User: The target is a DUF5666 domain-containing protein from Actinomycetes, possibly just one domain of it, and the binder is a 64-residue minibinder.

Target: MRSTTALATLAIATGLPLAAAAAPAHAETTTEREKGVLVECAGTWRTRPVTVSVYEHRTYGNEVLVAIGAEDQEDFWISQPDGRIVRRGELQQEGTLGGRKVVLAGTVVRVGDPVEVHDEFDDAGQHVVVDGVHKPLAADLVLTWRKRNALLDCSNAFRFDLTVTKTDIE

Starting binder: MKFKIEYRIYLPVEYEIKGKKLYKKEITRLVDEDDPNLVLIKIKTYYKEDGEITVTEKEYPFKK

This is the structural model for those sequences.
């Protein structure tokens, strides 16, 4: 497992002699509606840290990730279940971790008010605009592995309904 | 080993965690060109800390 922290200080390039702000004459634009769920949790199984990431995306599919252990020595399980992961306010996922059954289960309910979100950036030769809403969730999940439970703190959880526009930069 | 991007997803967020504002997550799924069962999931998390942007990245390789 690698964690990289990059400190980005914006240095304004002075003396740029050219502002040929060419609007792209042949830019292609795609727009997609992206809907789904993100639930991220942390906890402890016995004395080992636990990371859980649940990702449901209508277009790109689903990912369930459970990692147990310190960095560089994590045991982890990843699956890509079909369909909905969160149904009727509940989540139930099972898999195998280190040759043993692992279960992630609990409740996931809407809380609070929707949050408007907006971001713009360049990536991989495209200008990307993300616009829409996040609808916060309260997730109360338990991880069971080797007949022991880990309670999870799921502080980053929401449904998302986004419009993603990508325009080729040239 | 050559990986190609199968998809990349951007999730803007507006939450604070321990005084840091989390403002974007990026999830990228890559597949090895020679072995389609070899997958790499990259998760980048962007947040502001004391007025500066910091990025963390975790990678999860696995075989289907």
């Amino acid at each position: 497992m690698r964690s990289t922290t990059a400190l980005a200080t914006l240095a304004i390039a002075t003396g740029l002699p050219l502002a040929a702000a060419a609007a792209p004459a042949h830019a292609e634009t795609t727009t997609e509606r992206e809907k789904g769920v993100l639930v991220e949790c942390a906890g402890t199984w016995r004395t080992r840290p636990v990371t859980v990431s649940v990702y449901e995306h209508r277009t790109y599919g689903n990912e369930v990730l459970v990692a147990i252990g310190a960095e560089d020595q994590e045991d982890f399980w990843i699956s890509q279940p079909d369909g909905r992961i969160v149904r009727r306010g509940e989540l139930q996922q099972e898999g195998t971790l280190g040759g043993r059954k692992v279960v992630l289960a609990g409740t996931v309910v809407r809380v609070g008010d929707p949050v408007e979100v907006h971001d713009e950036f360049d990536d991989a030769g495209q200008h990307v605009v993300v616009d829409g809403v996040h609808k916060p969730l309260a997730a109360d999940l338990v991880l069971t592995w080797r007949k022991r439970n880990a309670l999870l703190d799921c502080s980053n959880a929401f449904r998302f309904d986004l419009t993603v526009t990508k325009t080729d930069i040239e | 080993m050559k990986f190609k991007i199968e998809y990349r997803i951007y999730l803007p967020v507006e939450y604070e965690i321990k005084g840091k504002k989390l403002y974007k997550k990026e999830i990228t799924r890559l597949v090895d060109e020679d072995d389609p069962n070899l997958v790499l999931i990259k998760i980048k998390t962007y947040y502001k800390e004391d007025g500066e942007i910091t990025v963390t990245e975790k990678e999860y390789p696995f075989k289907k």

What is the site like?

Expert: It is mostly β-strand. The target offers hydrophobic side chains such as Leu38, Tyr55, Phe121 and Phe160, acidic ones such as Glu63, Asp119 and Asp123, and a loop bearing Tyr60. All structures and binding outcomes here are predicted by a model, not measured. The starting binder, our first baseline, cannot be placed on the target with confidence.

User: What does Glu52Asn do in the binder's fifth strand?

Expert: It is predicted to be neutral. Asn52 finds no lasting contact with the target, and the baseline stays.

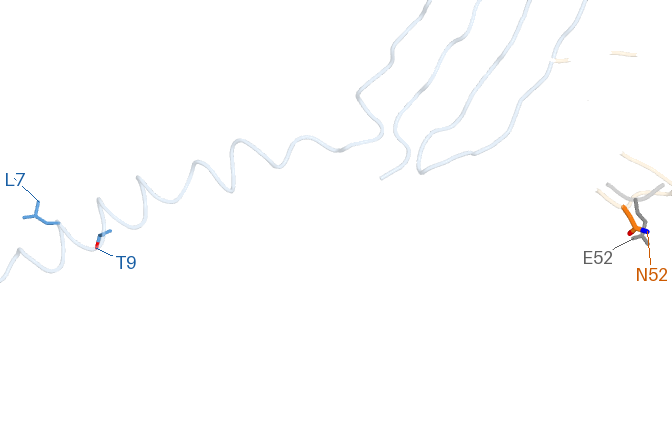
Glu52Asn near target Leu7 and Thr9, with the old side chain gray, the new one orange and target residues blue. Each close-up shows one of several predicted models, with close polar atoms joined by dashes; the text follows the consensus of the predictions, so the two can differ.

User: And Ile41Leu, in the fourth strand?

Expert: This mutation is predicted to be beneficial and becomes the baseline. The binder now has a defined pose, with Leu41 against target Glu63. Moving the branch away from the backbone may improve the fit beside that glutamate's carbon chain.

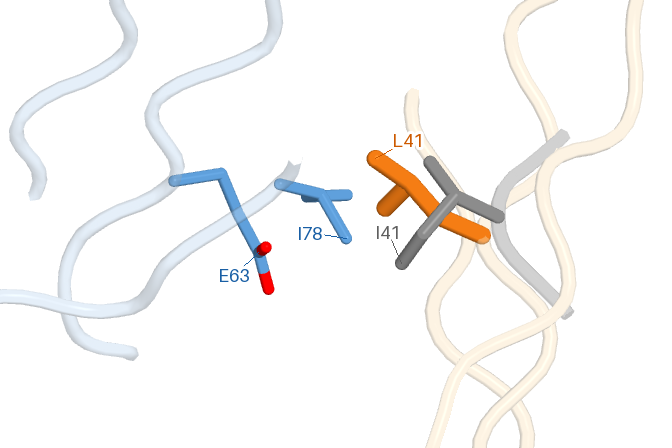
Ile41Leu with target Glu63 and Ile78.

User: How about Pro12Leu, in the first strand?

Expert: The predicted effect is neutral, so proline stays. Both residues rest on target Val117, Asp119 and Val130 and make a backbone hydrogen bond to His134. Leucine also reaches target His118, but binder Lys24 loses its salt bridge to target Asp119.

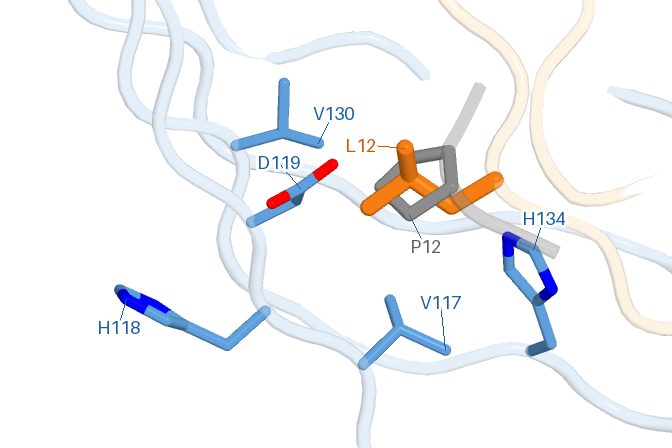
Pro12Leu with target Val117, His118, Asp119, Val130 and His134.

User: What about Tyr7Asn, on the same strand?

Expert: It too is predicted to be neutral and is not kept. The smaller asparagine still lies against target Tyr60, so that contact apparently needs no ring. Binder Arg29 gains a hydrogen bond to that tyrosine's backbone, while binder Tyr15 leaves target Ser155.

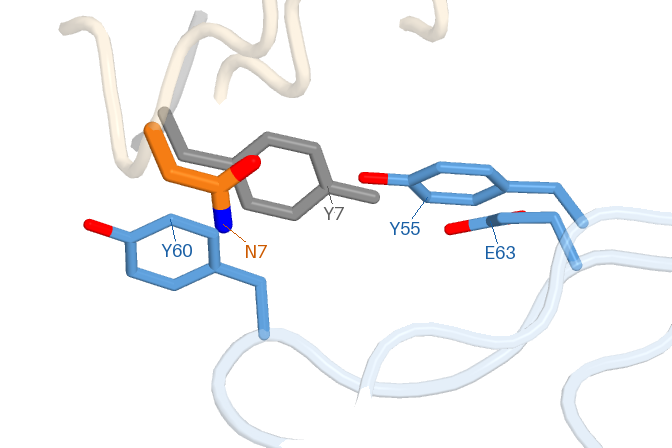
Tyr7Asn with target Tyr55, Tyr60 and Glu63.

User: What happens with Leu11Lys?

Expert: The mutant is predicted to be deleterious and is dropped. Leu11 sits among target Leu38, Tyr55 and Phe160, whereas with lysine the pose becomes uncertain. Burying a charge in that hydrophobic patch is probably costly.

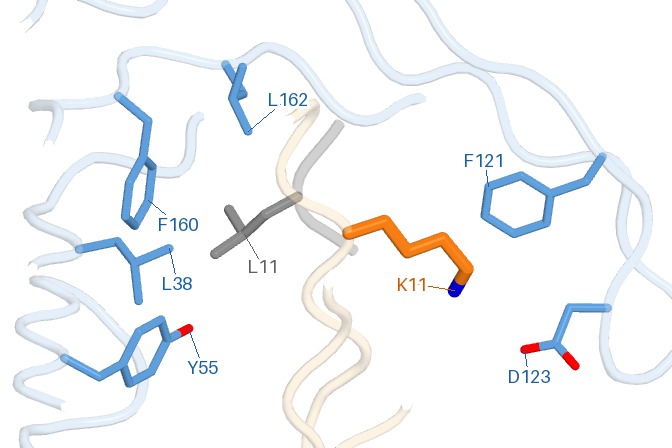
Leu11Lys laid onto the baseline pose, with target Leu38, Tyr55 and Phe160.

User: And Tyr15Thr, in the second strand, together with Leu41Asn?

Expert: The pair is predicted to be strongly deleterious and is discarded. In the baseline, Tyr15 touches target Ser155 and hydrogen-bonds to its backbone, and Leu41 meets target Glu63. The mutant has no reliable pose. Tyr15 loses those contacts harmlessly in the Tyr7Asn mutant, which casts suspicion on Asn41, but neither mutation is tested alone.

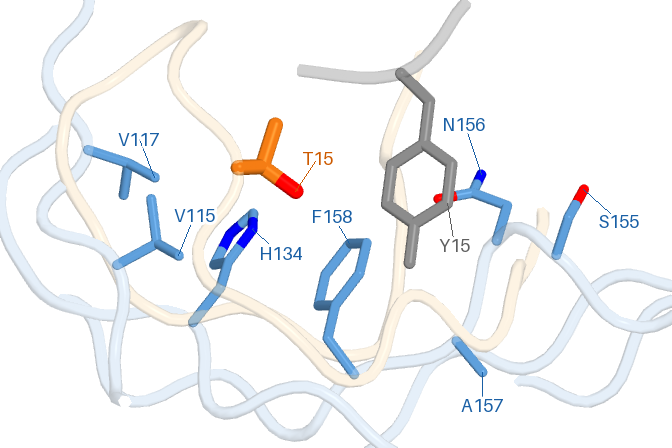
Tyr15Thr laid onto the baseline pose, with target Ser155, Asn156 and Phe158.

User: What does Lys58Ser do in the fifth strand?

Expert: The prediction is neutral, leaving the baseline unchanged. Lysine forms a salt bridge with target Glu74, while serine holds no steady contact, so this ion pair seems dispensable.

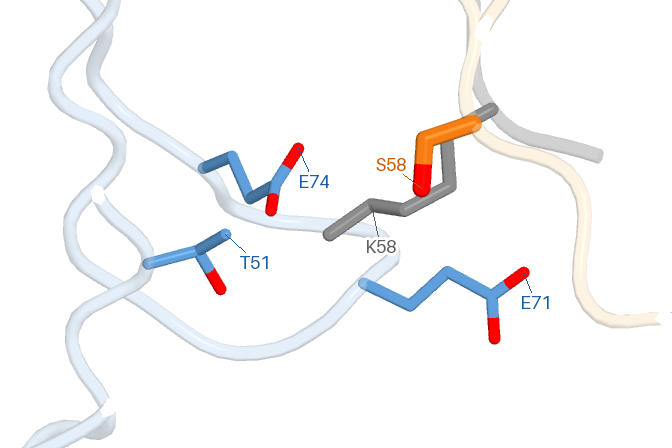
Lys58Ser with target Glu71 and Glu74.

User: And Val13Leu, in the loop after the first strand?

Expert: It is predicted to be neutral, and valine stays. Either side chain leans on target Phe158, and the extra carbon reaches no new partner.

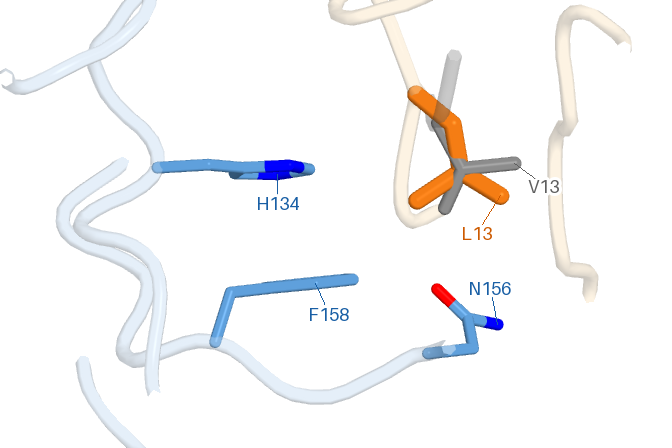
Val13Leu with target His134, Asn156 and Phe158.

User: What about Leu22Tyr, in the third strand?

Expert: This one is predicted to be strongly beneficial and joins Leu41 in the baseline. Its own contacts do not explain why: leucine only grazes target Asn156, and tyrosine has no steady partner. The effect may be indirect. Binder Ile43 replaces Ile9 against target Tyr55, binder Pro12 settles against target His134, and binder Tyr15 leaves target Ser155.

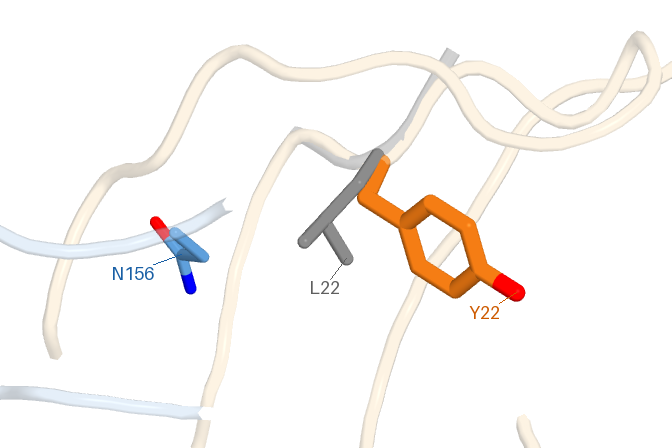
Leu22Tyr with target Asn156.

User: How do Ile5Pro and Ile17Val fare, in the first and second strands?

Expert: Together they are predicted to be deleterious, so neither is kept. Position 5 has no steady target contact either way, and both residues at 17 just brush target Ser155. Binder Ile43 loses target Tyr55. Proline lacks a backbone NH and might disturb its strand, though the mutations cannot be judged separately.

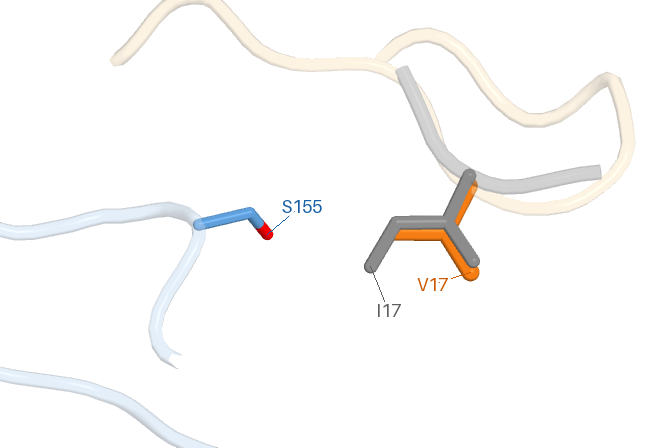
Ile17Val with target Ser155.

User: And Phe62Ser, near the binder's C-terminus?

Expert: A deleterious effect is predicted, and phenylalanine stays. Its ring lies on target Ile78 and Gln80, which serine hardly reaches, and binder Ile43 again leaves target Tyr55. The ring probably supplies nonpolar cover that a small polar group cannot.

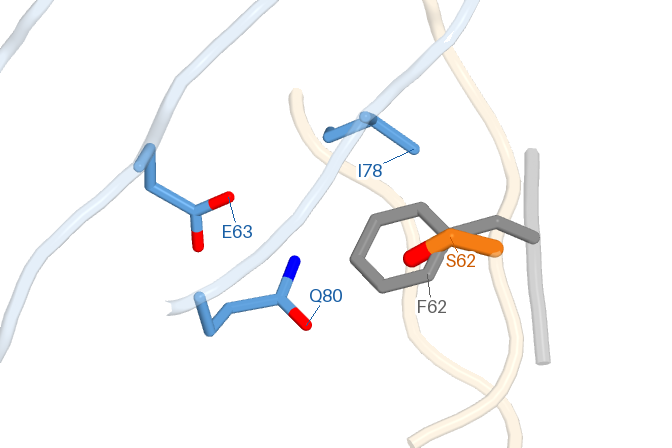
Phe62Ser with target Glu63, Ile78 and Gln80.

User: What about Ile9Lys with Leu11Met?

Expert: The combination is predicted to be deleterious and is set aside. Lys9 keeps isoleucine's contacts with target His57 and Tyr60, adding a hydrogen bond to the Gly61 backbone and a salt bridge to Glu63. Met11 adds target Tyr55 and His57 to Leu38 and Phe160. However, binder Arg29 loses its own salt bridge to target Glu63, and binder Tyr10 leaves target Val128. The new contacts may simply displace better ones, and neither mutation can be singled out.

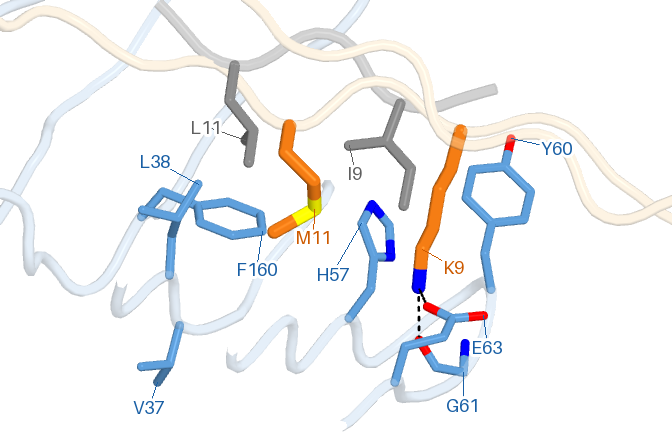
Ile9Lys and Leu11Met with target Leu38, His57, Tyr60, Gly61, Glu63 and Phe160.

User: What does Arg8Ser do?

Expert: It is predicted to be strongly deleterious, so arginine remains. The salt bridge to target Asp123 disappears, and serine only skims target Lys166. Binder Tyr7 also loses a hydrogen bond to target Glu63, and binder Ile43 leaves target Tyr55. The damage may therefore reflect wider loosening more than one lost ion pair.

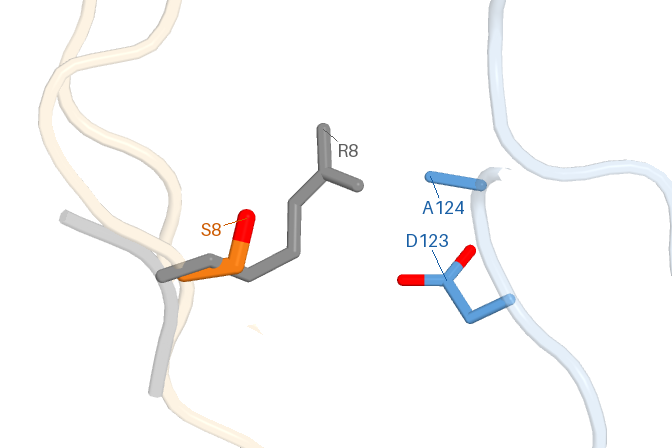
Arg8Ser with target Asp123 and Ala124.

User: And Tyr7Leu, next door?

Expert: Strongly deleterious is the prediction here too, and the baseline holds. Leucine still meets target Tyr60 but cannot make the hydrogen bond to target Glu63 that tyrosine has in this baseline. Binder Ile9 also loses target His57. Since asparagine was tolerated earlier, this spot may prefer a side chain with a polar group.

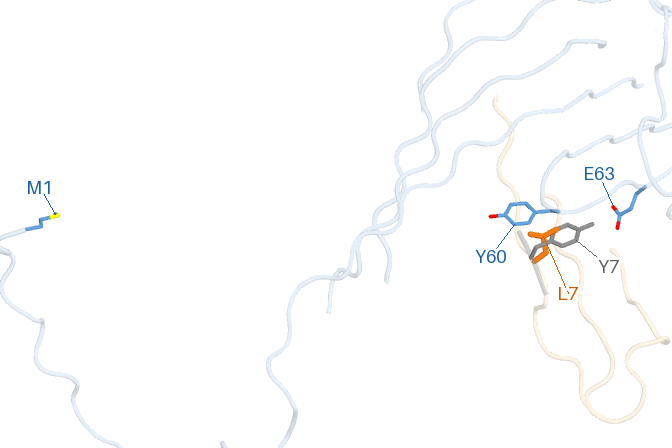
Tyr7Leu with target Tyr60 and Glu63.

User: What about Lys24Arg, in the third strand?

Expert: The mutation is predicted to be strongly beneficial and enters the baseline. Arginine keeps lysine's contact with target Phe121 and adds a salt bridge to Asp119, which lysine no longer made in the preceding baseline. Its broad, flat guanidinium group plausibly serves both ring and acid better. Binder Arg8 also gains a backbone hydrogen bond to target Lys166.

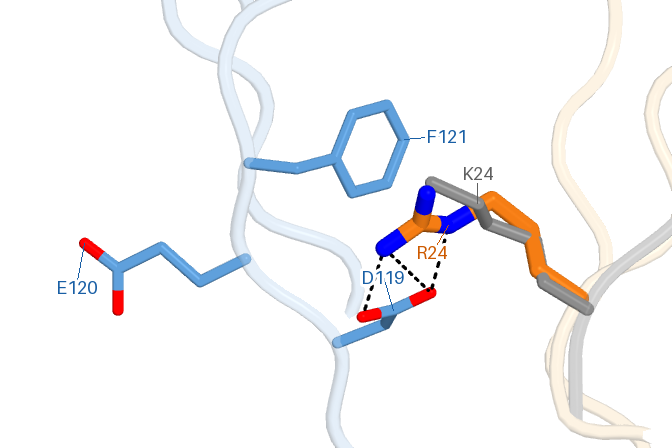
Lys24Arg with target Asp119, Glu120 and Phe121.

User: And Tyr7Asn combined with Leu11Ile?

Expert: They are predicted to be beneficial, and both are carried forward. Ile11 keeps target Leu38 and Phe160 and adds Phe158. Asn7 stays on target Tyr60 without the hydrogen bond to Glu63, while binder Arg29 gains hydrogen bonds to the backbone of target Tyr60 and Gly61. Binder Arg8 loses its salt bridge to target Asp123, so neither lost bond seems essential. Tyr7Asn alone was neutral on an older baseline, which leaves the credit here unresolved.

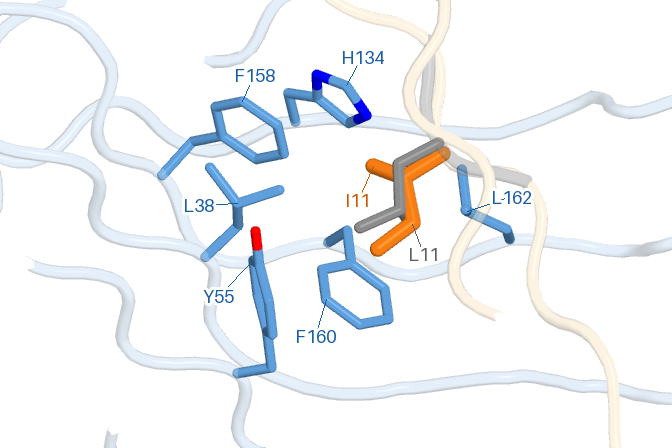
Leu11Ile with target Leu38, Tyr55, Phe158 and Phe160.

User: What happens with Tyr10Ala and Pro12Ala together?

Expert: This mutant is predicted to be strongly deleterious and is not adopted. Tyr10 spans target Phe121, Asp123, Val128 and Lys166 and hydrogen-bonds to Asp123, whereas alanine scarcely reaches Phe121. Ala12 keeps target Val130 but loses Val117. The pose shifts, and binder Arg24 loses its salt bridge to target Asp119. Removing so much side-chain surface probably unseats the strand, though each mutation's share is unknown.

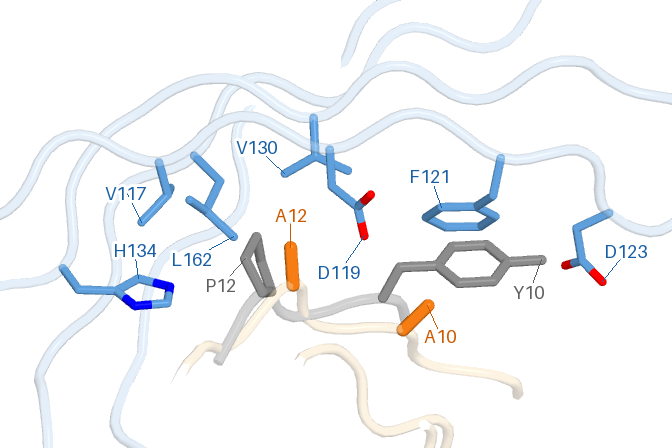
Tyr10Ala and Pro12Ala with target Val117, Phe121, Asp123, Val130 and His134.

User: And Ile27Asp, in the third strand?

Expert: It is predicted to be strongly deleterious, so isoleucine stays. Ile27 rests on target Tyr55, while aspartate has no lasting partner, and binder Ile11 loses target Phe160. A carboxylate likely suits neither that aromatic surface nor the acidic site around it.

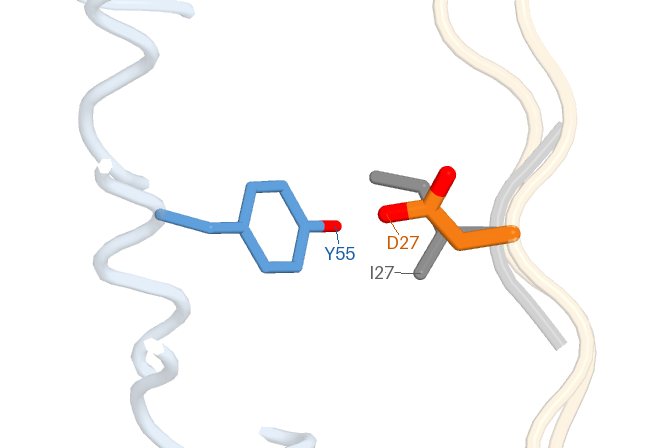
Ile27Asp with target Tyr55.

User: Which design is best overall?

Expert: The one carrying Tyr7Asn, Leu11Ile, Leu22Tyr, Lys24Arg and Ile41Leu. It is predicted to bind far better than the start, with a confidently modelled interface.

Final binder: MKFKIENRIYIPVEYEIKGKKYYRKEITRLVDEDDPNLVLLKIKTYYKEDGEITVTEKEYPFKK

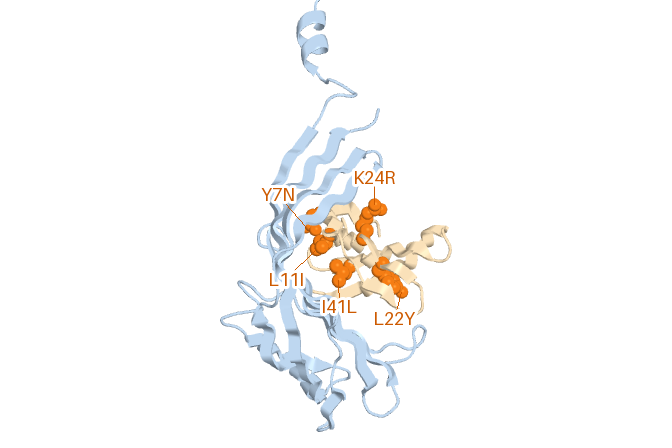
The final complex, with the target pale blue, the binder pale orange and the side chains that differ from the start as orange spheres.

User: So what does this target want from a binder?

Expert: The predictions favor a closely packed first strand: binder Ile9 on target His57 and Tyr60, Tyr10 across target Phe121 and Asp123, Ile11 on target Leu38, Phe158 and Phe160, and proline or leucine at 12 on target Val117 and Val130. Around it they favor hydrophobic side chains, with binder Ile27 and Ile43 on target Tyr55, Leu41 beside target Glu63, and Phe62 on target Ile78.

Arginine suits binder positions 24 and 29, facing target Asp119 and Glu63, and is favored over serine at 8. Position 7 accepts tyrosine or asparagine, and tyrosine is favored at 22 without a direct contact to explain it. Positions 13, 52 and 58 tolerate the changes tried.

The predictions argue against charges at 11 or 27, leucine at 7, serine at 62, and shrinking 10 and 12 together. Extra contacts alone are no guarantee, particularly when they displace existing ones.